The target is a phage tail assembly chaperone from Rhizobium.

Target sequence: MPEEAEPQGWDGYLWRAWNALKFDRNYPGMGGETPISYTAYARYADDHGIRGEEFEFFLKMMQAIDDEWLSWRAEQRRREEEASKNRRNA

Starting nanobody, numbered sequentially like the target: QVQLVESGGGLVQAGGSLRLSCAASGSGSGIPIVGWYRQAPGKQRELVAAILTRTLSYYADSVKGRFTLSRDNAKNTVYLQMNSLKPEDTAVYYCNVQGDGDYWGQGTQVTVSS

Backbone model:
């Protein structure tokens, strides 16, 4: 039996935090998206009473989510660049 | 632009099963962050399940052990397997995909009769 992804002792708050913070970065105009900043995570955590060990867990999980998202975006930009090159040269 | 199509809803007796699909098209290949919401008439939309990373998923307490997320990256499709359905699960189910923007499907009705 495959192991489902294990709940991390959270009640959906990572999803809520992601939705609140996902725009707190630079979006492409001159390059790729930047990571959500530590300051954004720290301010969100302060506003929600997330401190100490809870903050360390929060930060680790949020950065992992963001890292996968950024990796996906980099792949999408690569595919778009390749498609654009093919159109110009066809 | 990402377009989403939910499917798999329908009428089922209590205790039955349905599998919902959320298929992404356009530039949506491999989108990593997907949530399923549901909304019953007169109620607020609620998150029931979500994928946040390849190894991190969320399930609302009301569906844990009964609903299971899975993903087929070759088809750009996320599935919500719903087992042991209850009348309380009756709702319109929506997928939400967190790509380069916030994308929503049209919704698929799930009706569970007692």
């Amino acid at each position: 039996m495959p192991e489902e992804a294990e709940p991390q002792g959270w009640d959906g708050y990572l999803w809520r935090a992601w939705n609140a913070l996902k725009f707190d970065r630079n979006y492409p105009g001159m390059g790729g998206e930047t990571p959500i900043s530590y300051t954004a995570y720290a301010r969100y955590a302060d506003d929600h009473g997330i401190r100490g060990e809870e903050f360390e867990f929060f930060l680790k999980m949020m950065q992992a989510i963001d890292d996968e998202w950024l990796s996906w975006r980099a792949e999408q930009r690569r595919r778009e660049e390749e498609a654009s090159k093919n159109r110009r040269n066809a | 632009q990402v377009q989403l199509v939910e499917s798999g809803g329908g009428l089922v007796q209590a205790g039955g099963s349905l599998r919902l699909s959320c298929a992404a098209s356009g530039s949506g290949s491999g989108i990593p962050i997907v949530g399923w919401y549901r909304q019953a008439p007169g109620k607020q939309r609620e998150l029931v399940a979500a994928i946040l990373t390849r190894t991190l998923s969320y399930y609302a307490d009301s569906v844990k052990g009964r609903f299971t997320l899975s993903r087929d990256n070759a088809k750009n499709t996320v599935y919500l397997q719903m087992n042991s359905l209850k009348p309380e699960d009756t709702a319109v189910y929506y997928c939400n995909v967190q790509g380069d923007g916030d994308y929503w499907g049209q919704g698929t009705q799930v009706t569970v009769s007692s």

All structures are computed, and every verdict on binding is a prediction from a modeled interface, with nothing measured.

The first mutant, G30W in the nanobody's CDR1, ranks far worse than its parent, the starting design. G30 only grazes target W72, and with tryptophan there the model finds no reliable binding position. The loop may lack room for so large a ring.

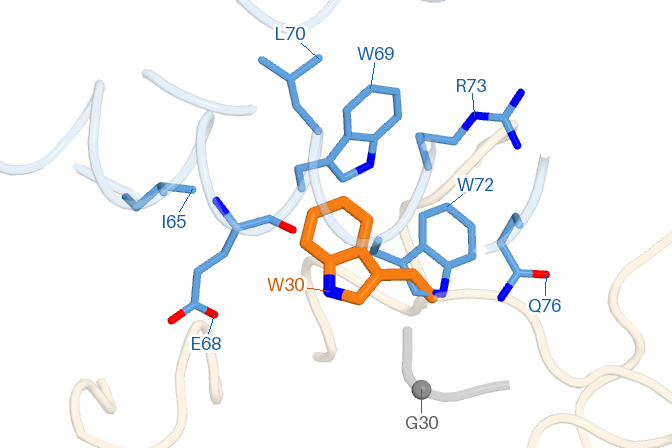
G30W overlaid on the parent's pose near target W69, W72 and Q76, with the old side chain gray, the new one orange and target residues blue. The close-ups each come from a single predicted structure, whose polar contacts are dashed; only those that persist from model to model count as bonds in the text.

Combining I31L in CDR1, L56K in CDR2 and Q98E in CDR3 also ranks far worse. In the parent, I31 rests on target W72, L56 on target W10 and I65, and Q98 lies against target W15, W18 and K22 while hydrogen-bonding to N19 and K22. The mutant cannot be placed with confidence. New charges beside hydrophobic surface could be costly, but no replacement is isolated.

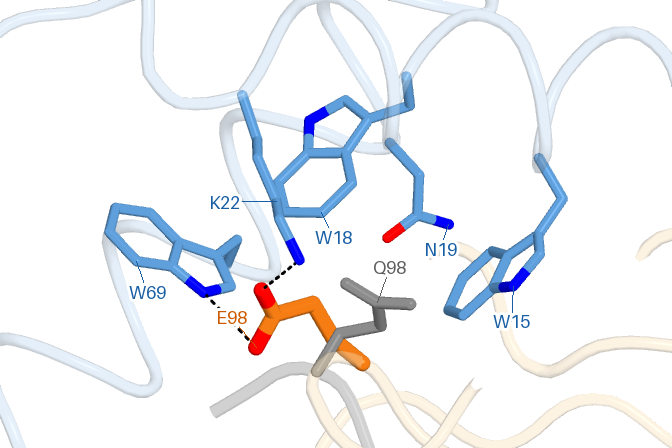
Q98E with target W15, W18, N19, K22 and W69.

L52Y in CDR2 with D102S in CDR3 ranks far below the parent. L52 sits among target L14, W15 and I65, and D102 forms a salt bridge with target K22. No dependable complex emerges, perhaps because tyrosine crowds that hydrophobic patch or because serine cannot supply the charge.

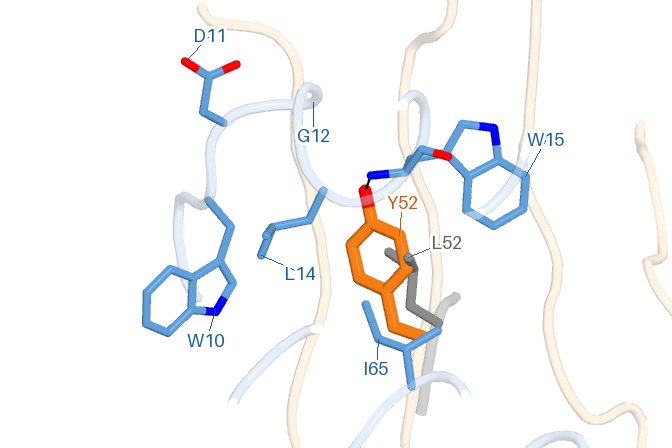
L52Y with target L14, W15 and I65.

A50F, in CDR2, ranks much worse. The alanine methyl already meets target W15, so a phenyl ring probably has nowhere to go, and the mutant's placement is uncertain.

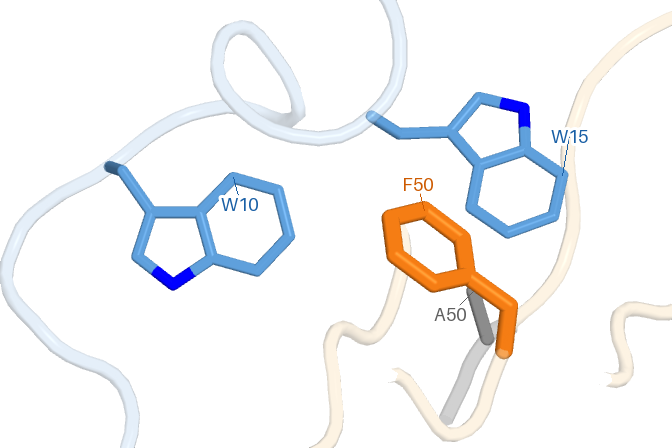
A50F overlaid on the parent's pose, with target W10 and W15.

The CDR2 pair R54K and Y58I ranks better and becomes the parent. K54 keeps arginine's packing and backbone hydrogen bond with target E68 but loses the salt bridge. Y58 covered target W10, D11 and G12, whereas I58 meets D11, and binder L52 lets go of target L14. These losses do not explain the gain.

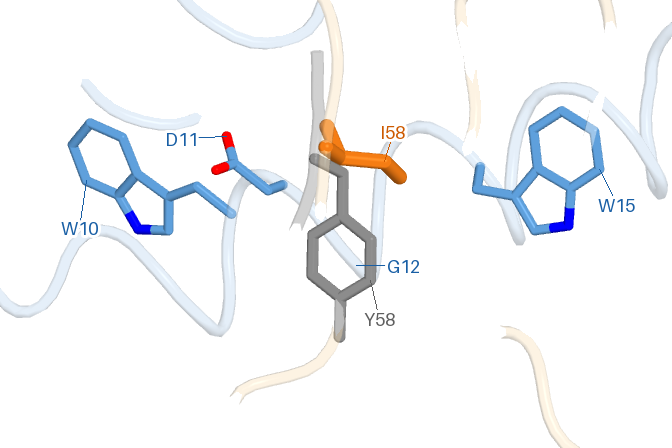
Y58I with target W10, D11, G12 and W15.

With L56V in CDR2 plus N96H and G99N in CDR3, the mutant ranks far worse. In this parent, L56 brushes target L14 and M61, N96 brushes target W15, and the G99 backbone hydrogen-bonds to target W69. No convincing complex is modeled, and the responsible replacement is unknown.

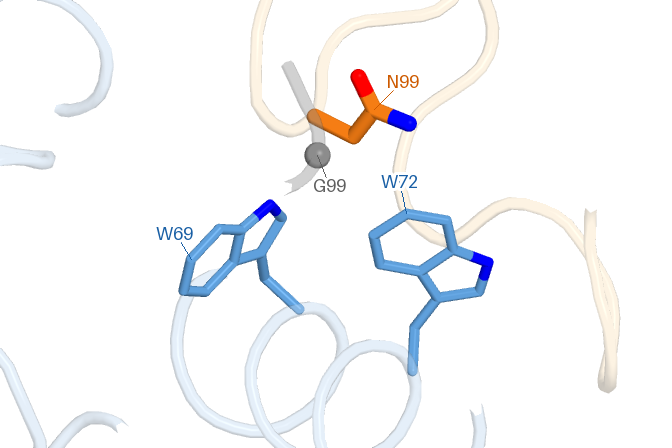
G99N with target W69 and W72.

T53Y in CDR2 ranks much worse too. Threonine fits against target I65 and E68, while the tyrosine mutant finds no trustworthy position, suggesting too little space against this helix.

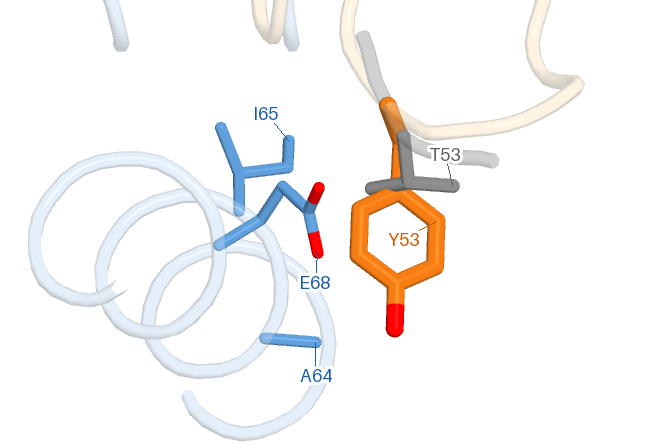
T53Y with target A64, I65 and E68.

I33Q in CDR1 ranks better and is carried forward. Isoleucine lay against target W15, W18 and W69. Glutamine lies against W18 and I65 and hydrogen-bonds to the I65 backbone, so it may help by anchoring the loop while still offering a nonpolar stem. Binder P32 and T53 also pick up target E68 and A64, respectively, though binder Y37 stops packing against target W15.

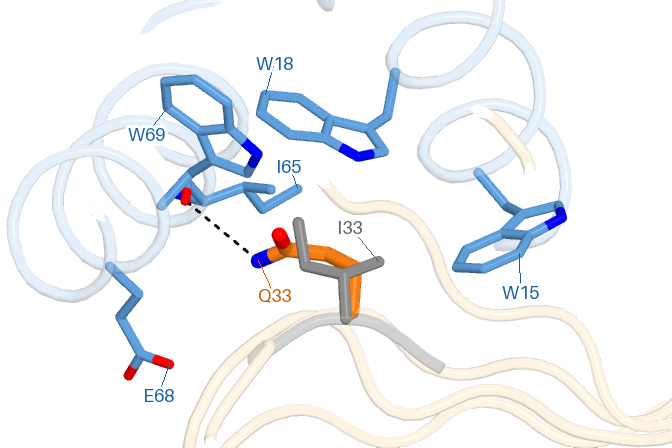
I33Q with target W15, W18, I65, E68 and W69.

Y59I in CDR2 together with N96F in CDR3 ranks worse. F96 presses on target W15, which asparagine only skimmed, but position 59 loses its backbone hydrogen bond to target W10, and binder A60 leaves W10 as well. Loosening that target loop may outweigh the added aromatic contact.

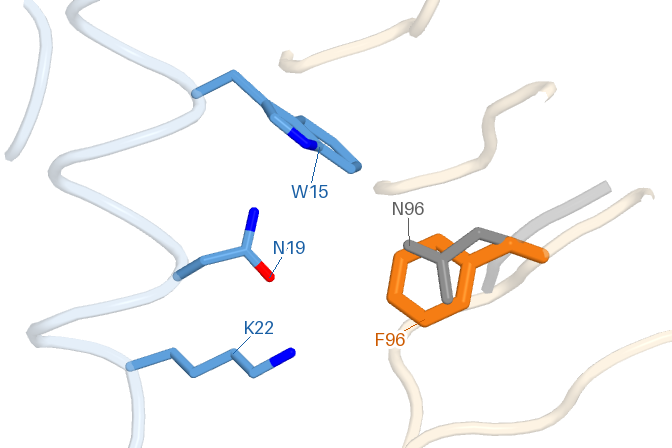
N96F with target W15, N19 and K22.

The conservative CDR2 replacement I51L ranks below the parent. Isoleucine scarcely reaches target W15, and leucine makes no lasting contact, so the effect is probably indirect. Binder I31 loses its packing with target W72, and binder P32 and K54 lose theirs with target E68, despite new CDR1 contacts elsewhere.

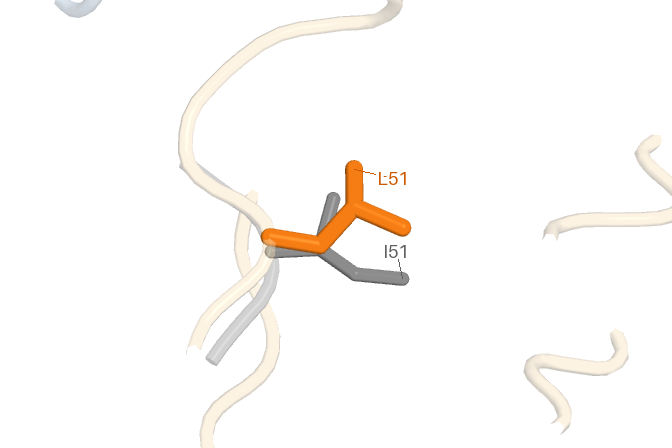
I51L, with no target residue close enough to draw.

I58Y in CDR2 with G99A in CDR3 ranks about level, and the parent stays. Y58 adds target G12 to the D11 contact, while A99 trades a backbone hydrogen bond to target W69 for packing against W72. Gains and losses elsewhere, including binder Q98 leaving target W15, may cancel out.

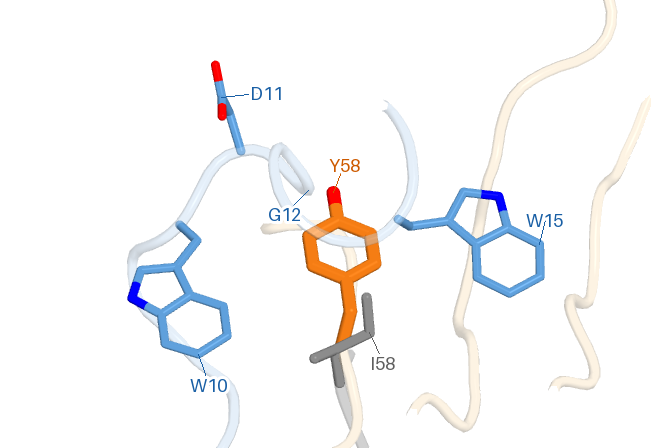
I58Y with target W10, D11, G12 and W15.

A mutant carrying Q33L in CDR1 with K54R and I58Y in CDR2 ranks far worse. Leucine touches target W15, W18, I65 and W69 but cannot make glutamine's hydrogen bond to the I65 backbone. R54 holds target E68 as lysine did, and Y58 adds target G12. The nanobody shifts, and binder S29 and I31 lose contacts with target W72. The result fits a preference for glutamine at 33, though the accompanying reversions may contribute.

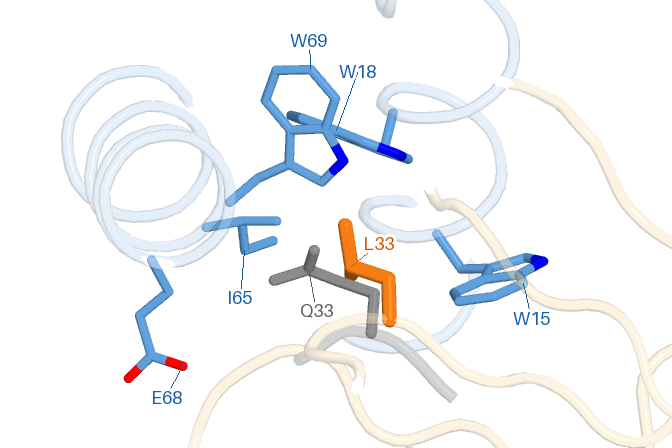
Q33L with target W15, W18, I65, E68 and W69.

G30A in CDR1 with Q98F and G99A in CDR3 ranks better, making it the new parent. A30 still only grazes target W72. F98 gives up glutamine's hydrogen bonds to target N19 and K22 and its packing with W15 and W18, settling against K22, F23 and W69 and keeping the backbone bond to W69. A99 again swaps its W69 bond for contact with target W72, and binder S29 gains hydrogen bonds to target W72 and Q76. Aromatic packing by F98 is a plausible source of the gain, but it is not tested alone.

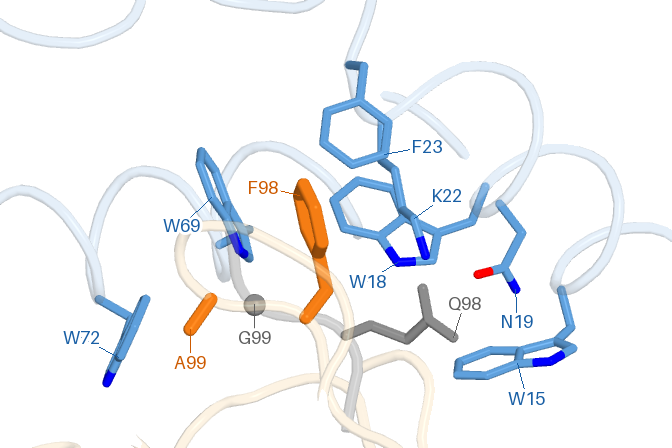
Q98F and G99A with target K22, F23, W69 and W72.

G35L, in CDR1, ranks worse. Leucine reaches target W15, which glycine hardly met, but binder Y37 and A50 lose their packing with that ring, and binder Q33 loses target W18. The added bulk seems to displace existing contacts.

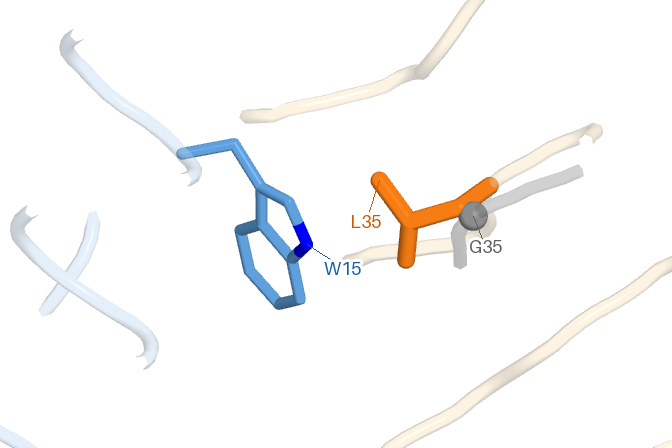
G35L with target W15.

Pairing G35D in CDR1 with L52Y in CDR2 ranks far below the parent. D35 brings a charge near target W15 and N19 while hardly engaging either. Y52 keeps target I65 but loses leucine's contacts with L14 and W15. The nanobody moves, and binder S27 and S29 lose hydrogen bonds to target Q76. Both mutants containing L52Y fare badly, which casts suspicion on it without isolating it.

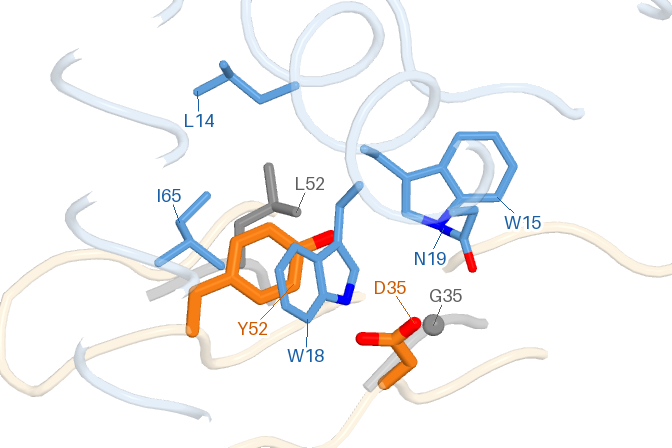
L52Y and G35D with target L14, W15, N19 and I65.

G28A and I31D in CDR1, with I58A in CDR2, rank worse. A28 gains packing and a backbone hydrogen bond with target R79, which glycine only skimmed. D31 stays against target W72 but puts a charge where isoleucine offered a hydrophobic surface. I58 spans target W10, D11 and G12 in this parent, and A58 retains only D11. Poorer nonpolar coverage may outweigh the new bond.

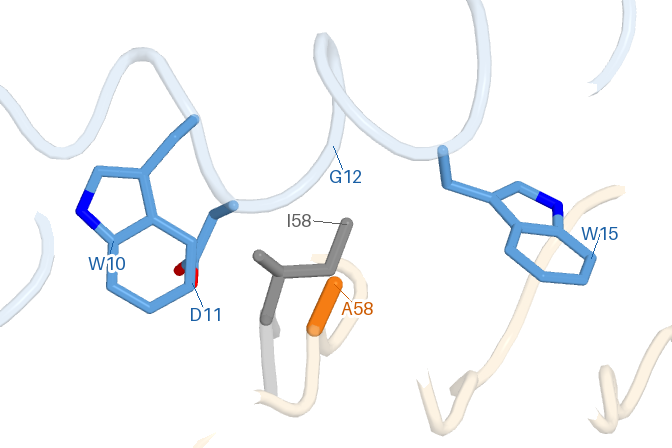
I58A with target W10, D11, G12 and W15.

The best design carries G30A, I33Q, R54K, Y58I, Q98F and G99A. It ranks far better than the start, and its predicted interface is confident.

Final sequence: QVQLVESGGGLVQAGGSLRLSCAASGSGSAIPQVGWYRQAPGKQRELVAAILTKTLSIYADSVKGRFTLSRDNAKNTVYLQMNSLKPEDTAVYYCNVFADGDYWGQGTQVTVSS

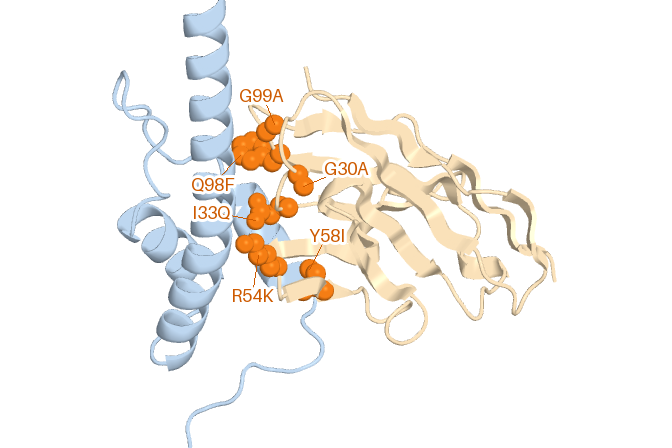
The final complex, with the target pale blue, the nanobody pale orange and side chains that differ from the start as orange spheres.

The predictions favor a binder that fits closely around the target's tryptophan-rich helices. Target W15 is surrounded by binder Y37, L47, A50 and L52, and is best served by a small residue at 50, glycine at 35 and, probably, leucine at 52. Glutamine is favored at binder position 33, where it can both lie against target W18 and hydrogen-bond to the I65 backbone. Compact T53 and the neighboring K54 cover target I65 and E68, with no evident need for a salt bridge, while isoleucine at 58 meets the target's W10 to G12 loop.

Target W72 takes nonpolar contacts from binder I31, P32 and A99, with S27 and S29 adding hydrogen bonds around W72 and Q76. The best-ranked combination places an aromatic residue at binder position 98 against target K22, F23 and W69, and keeps acidic D102 paired with K22.

The predictions argue against large rings at binder positions 30, 50 and 53, added bulk at 35, and leucine in place of I51. Tyrosine at 52 and new charges at 31, 35 or 56 also look unfavorable, although they appear only alongside other replacements.